# A nanobody against a Rhodococcus epimerase/dehydratase

The target was an NAD-dependent epimerase/dehydratase domain-containing protein from Rhodococcus sp. 2G.

Target sequence: MHATDYDLIINAAGQIWGDPATIRRRLETATADAIDAATAADCPLIHIGSSLEYGPRNSPQWSDETAELRPTSPYALCKAATSEQVLEYPRGVVIRSGLVLSRDISSQSLLGKIRDQAAAAAAPTDTVPAEALSMVRNPVHVDDLASAVATIARFALQQRLTHNVYNCAGPSATTVGTLAAHVRKQYSLPPLEVDPSVPALYDLISTDRLRQETGWQPRYSIESGDWLD

Starting nanobody, numbered sequentially along the chain: EVQLVESGGGLVQPGGSLRLSCAASGYTSGIETMGWYRQAPGKGREFVAAISRGGNTDYADSVKGRFTISRDNSKNTVYLQMNSLRAEDTAVYYCAAEFPGFPDLAYWGQGTQVTVSS

Every structure and effect on binding described here came from computational prediction, and none was measured.

## CDR3 and the CDR2 charge pairs

The first candidate, F99A+A106Y, was likely a large setback. In the starting CDR3, F99 rested against the target's P129, and A106 lay against the target's S73 and P74. After the change, the binder could not be placed on the target with confidence. Removing an aromatic ring may have left a gap, or tyrosine may have crowded a spot suited to alanine. The starting sequence remained the working design.

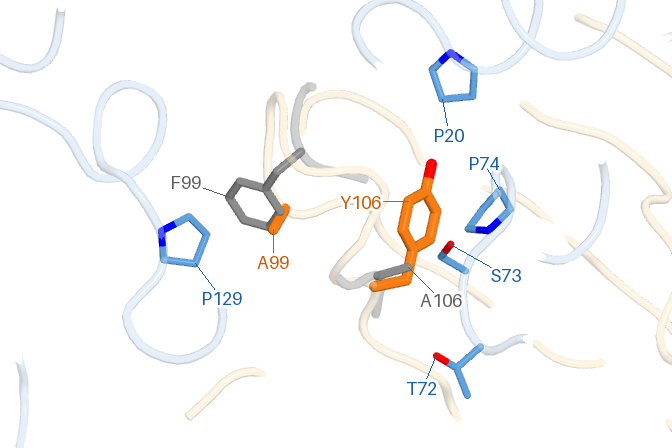
A106Y and F99A near target P20, T72, S73, P74 and P129, with old side chains in gray, new ones in orange and target residues in blue. Each close-up shows one of several predicted models, with close polar atoms joined by dashes; a bond that most other predictions lack is treated as absent in the text.

With D58L+A106V included, the binder was predicted to underperform the working design. D58 in CDR2 had formed salt bridges with the target's R24 and R25, whereas uncharged leucine only leaned against R24. V106 kept its contact with target S73 but lost P74, as did the binder's framework W108. The binder's D104 also came close to the like-charged target D203. Lost charge pairing and extra bulk at 106 were both plausible costs, and neither substitution was kept.

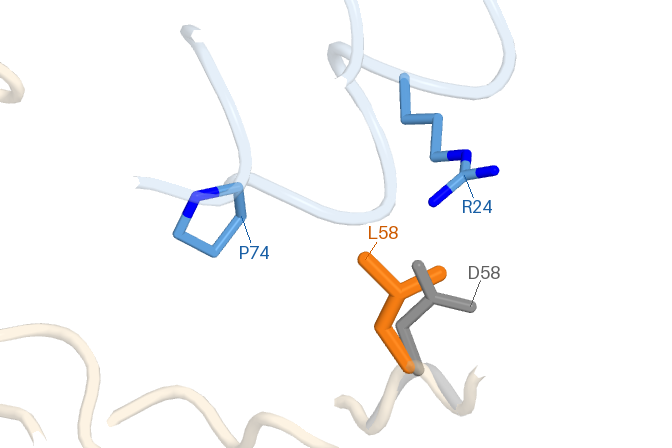
D58L near target R24 and P74, with the old binder superimposed on the new pose.

There was reason to expect that Y59F+F102R made binding weaker. Y59 in CDR2 had only grazed target R24, and F59 made no consistent contact. In CDR3, F102 had nestled against the target's L110 and A132, but arginine merely brushed them and P129. The backbone hydrogen bond from binder G101 to target L110 also disappeared. A charged side chain was probably a poor match for this nonpolar patch, and the pair was dropped.

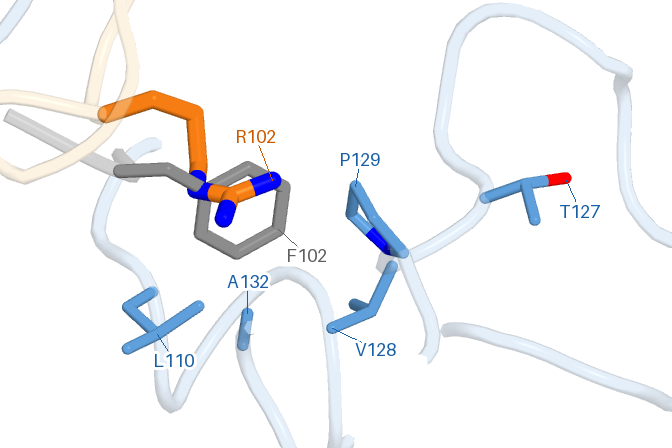
F102R beside target L110, T127, V128, P129 and A132.

## CDR1, CDR2 and the neighboring CDR3 contacts

Next came S29F+N56G, which was predicted to help binding. S29 in CDR1 had made no lasting contact, while phenylalanine reached the target's T127. In CDR2, glycine gave up the hydrogen bond from N56 to target D19, but the binder's S52 took over as a partner for D19 and also settled against target P20. The gain may have come from the new ring, from a closer fit of CDR2, or from both. This candidate became the working design.

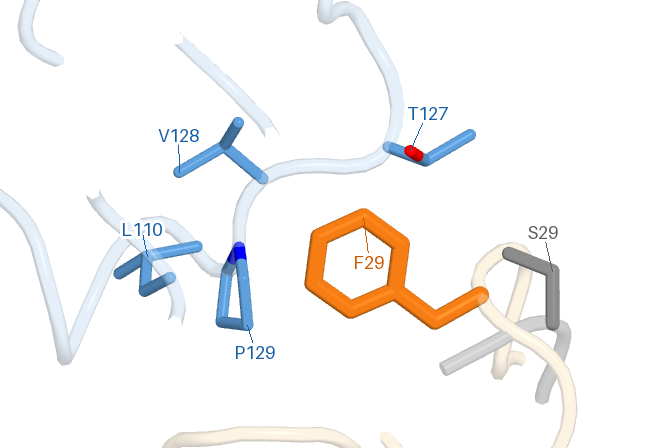
S29F near target L110, T127, V128 and P129, with the old binder superimposed on the new pose.

A50V+G101T was likely a wash. Valine at 50 in CDR2 turned a glancing contact with target A21 into a fuller one. T101 in CDR3 met target K113 but lacked glycine's backbone hydrogen bond to target L110. Elsewhere, binder T33 gained target P20, and binder L105 traded target M135 for P129. Gains and losses may have cancelled, and the working design stayed as it was.

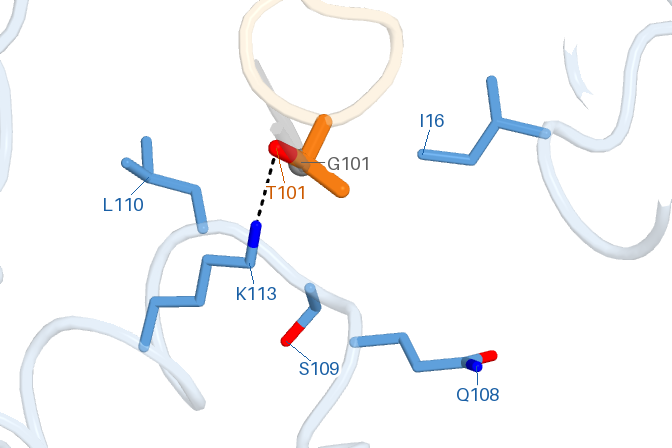
G101T among target I16, Q108, S109, L110 and K113.

Carrying I51Y+Y107R, the binder was expected to fall far short of the working design. I51 in CDR2 had skimmed target A21, and tyrosine found no steady partner. In CDR3, arginine replaced the hydrogen bond from Y107 to target E131 with a salt bridge. Binder T33 and E98 gained target P20 as S52 lost it. These contacts did not explain so large a drop. Position 51 usually points into a nanobody's core, so tyrosine may have disturbed CDR2 from beneath. Neither substitution was retained.

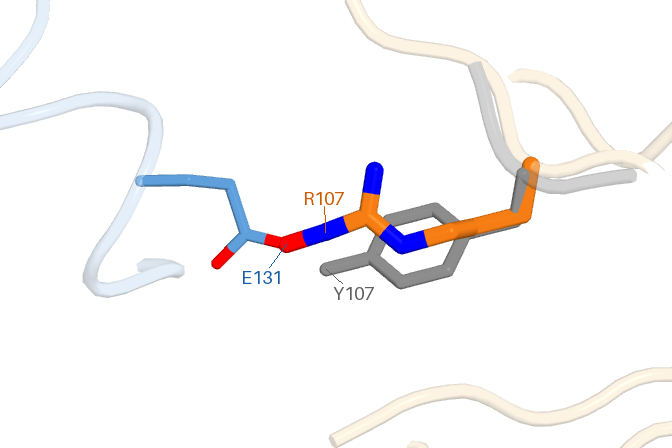
Y107R next to target E131.

There were grounds to expect that G101P+L105M, both in CDR3, weakened binding. Proline preserved the backbone hydrogen bond to target L110 and added contact with target S109, L110 and K113. L105, however, had covered the target's E131, A132 and M135, whereas methionine lay against P129, which binder F99 no longer reached. A stiffer loop or the rearranged packing may have outweighed the new contacts, and the candidate was set aside.

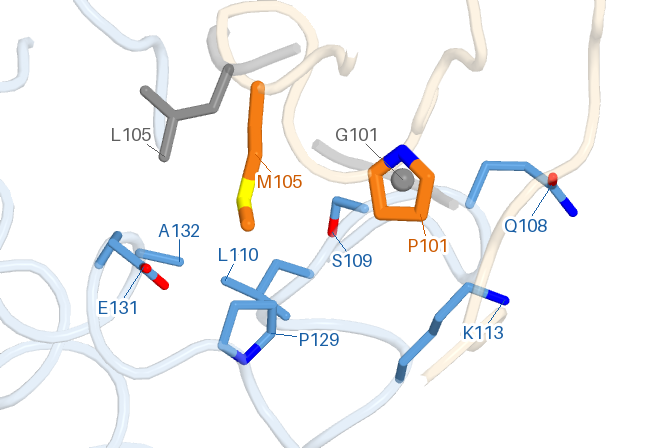
G101P and L105M with target Q108, S109, L110, K113, P129, E131 and A132.

Then came D58N+Y107N, predicted to hurt binding badly. Asparagine resembles aspartate in shape but has no charge, and N58 lost the salt bridges to target R24 and R25. N107 no longer reached target E131. The binder's E32, F47 and S52 also lost contacts, while its T33 and R45 found new ones. Removing polar anchors in separate loops had probably unsettled the whole interface, so the working design kept D58 and Y107.

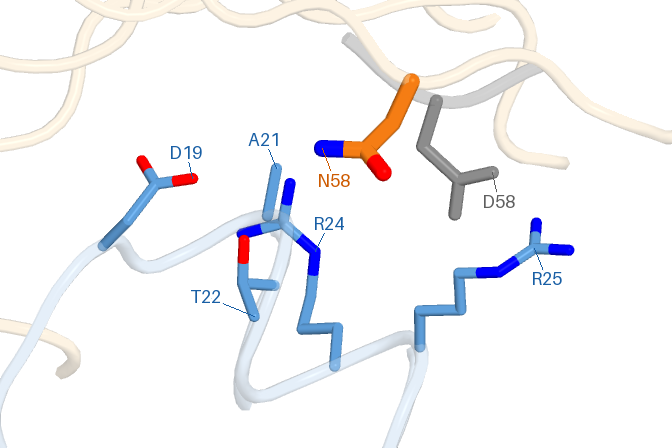
D58N near target D19, A21, T22, R24 and R25.

## Position 59 and the CDR3 loop

Y59F+P100G was likely an improvement. Y59 had no stable target contact in the working design, but F59 formed a hydrogen bond to target R24 through its backbone. Glycine at 100 in CDR3 gave up most of proline's contact with target K113. Nearby, binder F102 gained target K113, V128 and P129, although binder L105 lost M135. A more flexible loop may have let F102 seat better. Y59F had earlier accompanied a predicted loss, so its own contribution remained uncertain. Both substitutions were carried forward.

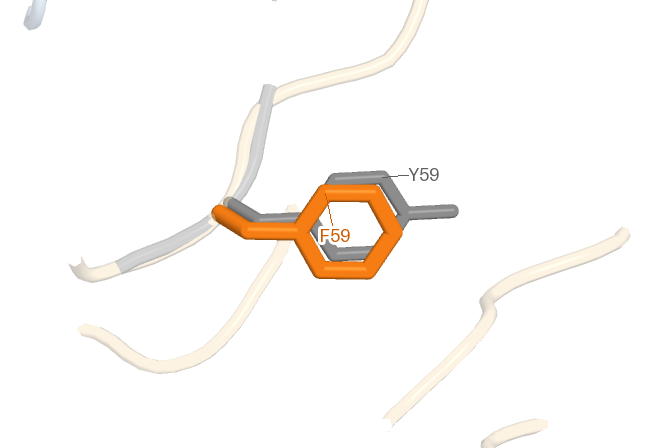
Y59F, with no target residue close enough to be drawn.

With L105R+Y107R in place, the binder was computed to trail the working design. R105 remained against target E131 and exchanged P129 for A132. R107 again formed a salt bridge to E131, while binder F59 lost its hydrogen bond to target R24. Neighboring arginines may have competed for the same glutamate, and burying charge beside nonpolar residues is costly. For the second time, a candidate with this salt bridge fared worse, and it was not adopted.

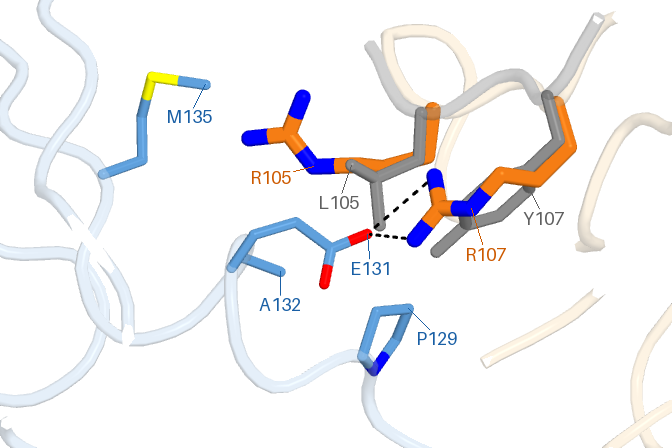
L105R and Y107R beside target P129, E131, A132 and M135.

## Around the target's prolines and E131

There was reason to expect that T33F+L105F made binding stronger. T33 in CDR1 had only brushed the target's P20 and A21, whereas phenylalanine lay against both and extended to P74. Aromatic rings pair well with the nonpolar rings of prolines. F105 kept target E131 and exchanged P129 for L201. Binder E98 gained a hydrogen bond to the backbone of target Y75, binder E32 eased away from P20, and binder F102 moved from target L110 and K113 to E131 and M135. Either new ring could have improved the fit, and the pair entered the working design.

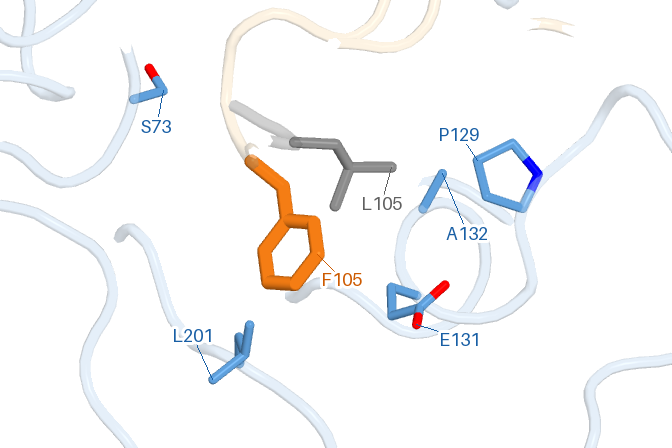
L105F among target S73, P129, E131, A132 and L201.

E32W+E98D followed and was predicted to damage binding severely. E32 in CDR1 had been in only faint contact with target P20, and tryptophan found no consistent partner. Aspartate at 98 in CDR3 preserved the charge but lost the hydrogen bond to target Y75 and most contact with P74, probably because it was shorter. Binder S52 lost target P20, and binder F102 slid from target E131 and M135 toward L110 and V128. The candidate was discarded.

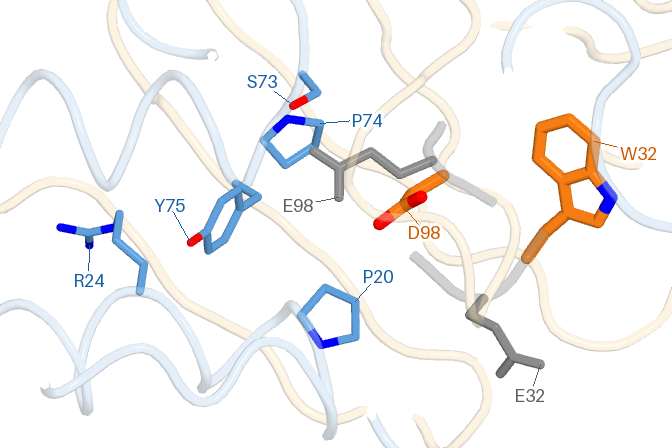
E98D and E32W near target P20, R24, S73, P74 and Y75.

D58E+Y107N was likely a major setback. D58 had held a salt bridge to target R25, and Y107 a hydrogen bond to target E131. With both replaced, no reliable binding pose emerged. Glutamate preserved the charge, so its extra length may have mattered, but Y107N had already appeared in another large predicted loss and could have been responsible. The working design was unchanged.

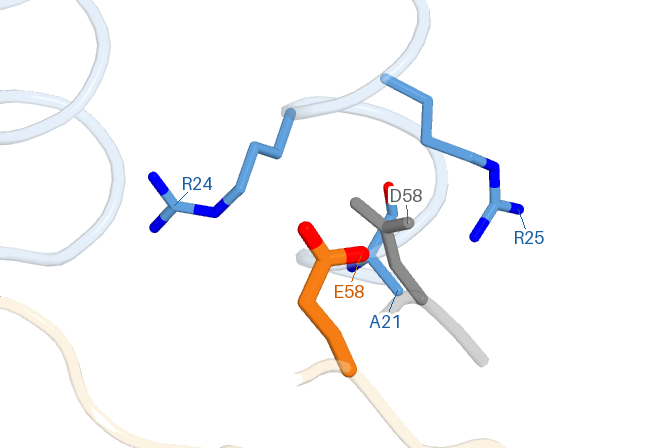
D58E near target A21, R24 and R25.

With F59Y+G101V, the binder was expected to perform far below the working design. Restoring tyrosine removed the backbone hydrogen bond that F59 by then made to target R25. V101 touched target S109 and K113, and its backbone hydrogen bond went to L110 where glycine's had gone to Q108. Binder F102 regained target L110 but lost P129 and E131, and binder D104 lost target M135. Valine may have displaced the loop, although similarly branched threonine had seemed tolerable in an earlier design. Neither substitution was kept.

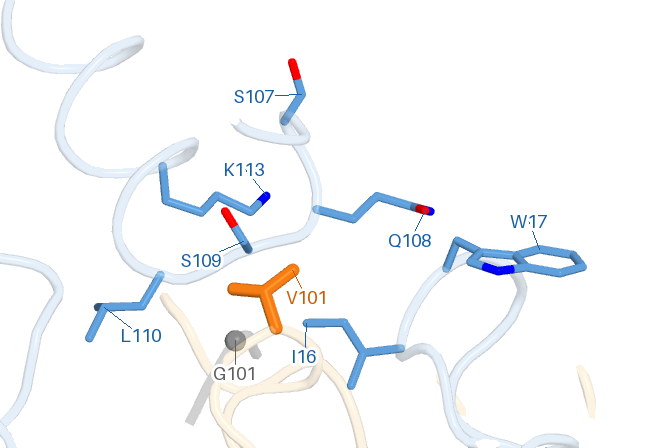
G101V among target I16, W17, S107, Q108, S109, L110 and K113.

## The whole interface

The best design was the candidate that added T33F+L105F to S29F+N56G and Y59F+P100G. It was predicted to bind far better than the starting nanobody, with a confidently modelled interface.

Final sequence: EVQLVESGGGLVQPGGSLRLSCAASGYTFGIEFMGWYRQAPGKGREFVAAISRGGGTDFADSVKGRFTISRDNSKNTVYLQMNSLRAEDTAVYYCAAEFGGFPDFAYWGQGTQVTVSS

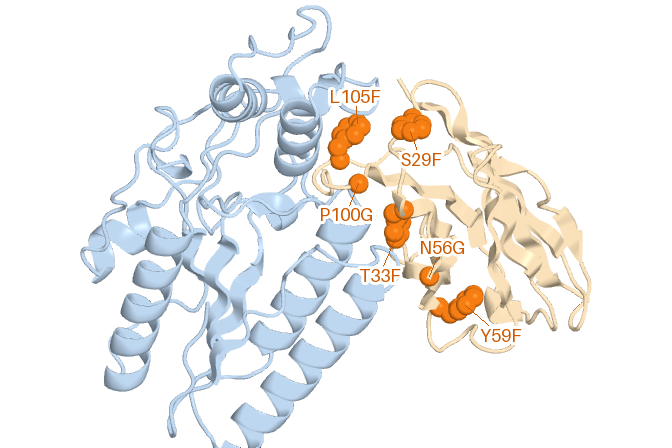
The final complex, with the target in pale blue, the binder in pale orange and side chains that differ from the start as orange spheres.

Because substitutions came in pairs, each preference was an inference. The predictions favored aromatic binder residues against the target's exposed nonpolar surfaces: F29 at T127, F33 across P20, A21 and P74, F99 at P129, F102 around P129, A132 and M135, and F105 reaching L201. They also favored keeping the binder's polar anchors: D58 with target R25, S52 with D19, E98 with the Y75 backbone, and Y107 with E131. Binder D104 paired with target R137 and framework W108 with the T72 backbone, though neither was varied.

The favored design had phenylalanine at binder position 59, glycine at 56, 100 and 101, and a small alanine at 106. The predictions argued against arginine at binder positions 102, 105 and 107, added bulk at 32, 51 or 106, proline or valine at 101, shortening E98, and replacing D58 or Y107, even when a replacement kept the charge or offered a new salt bridge.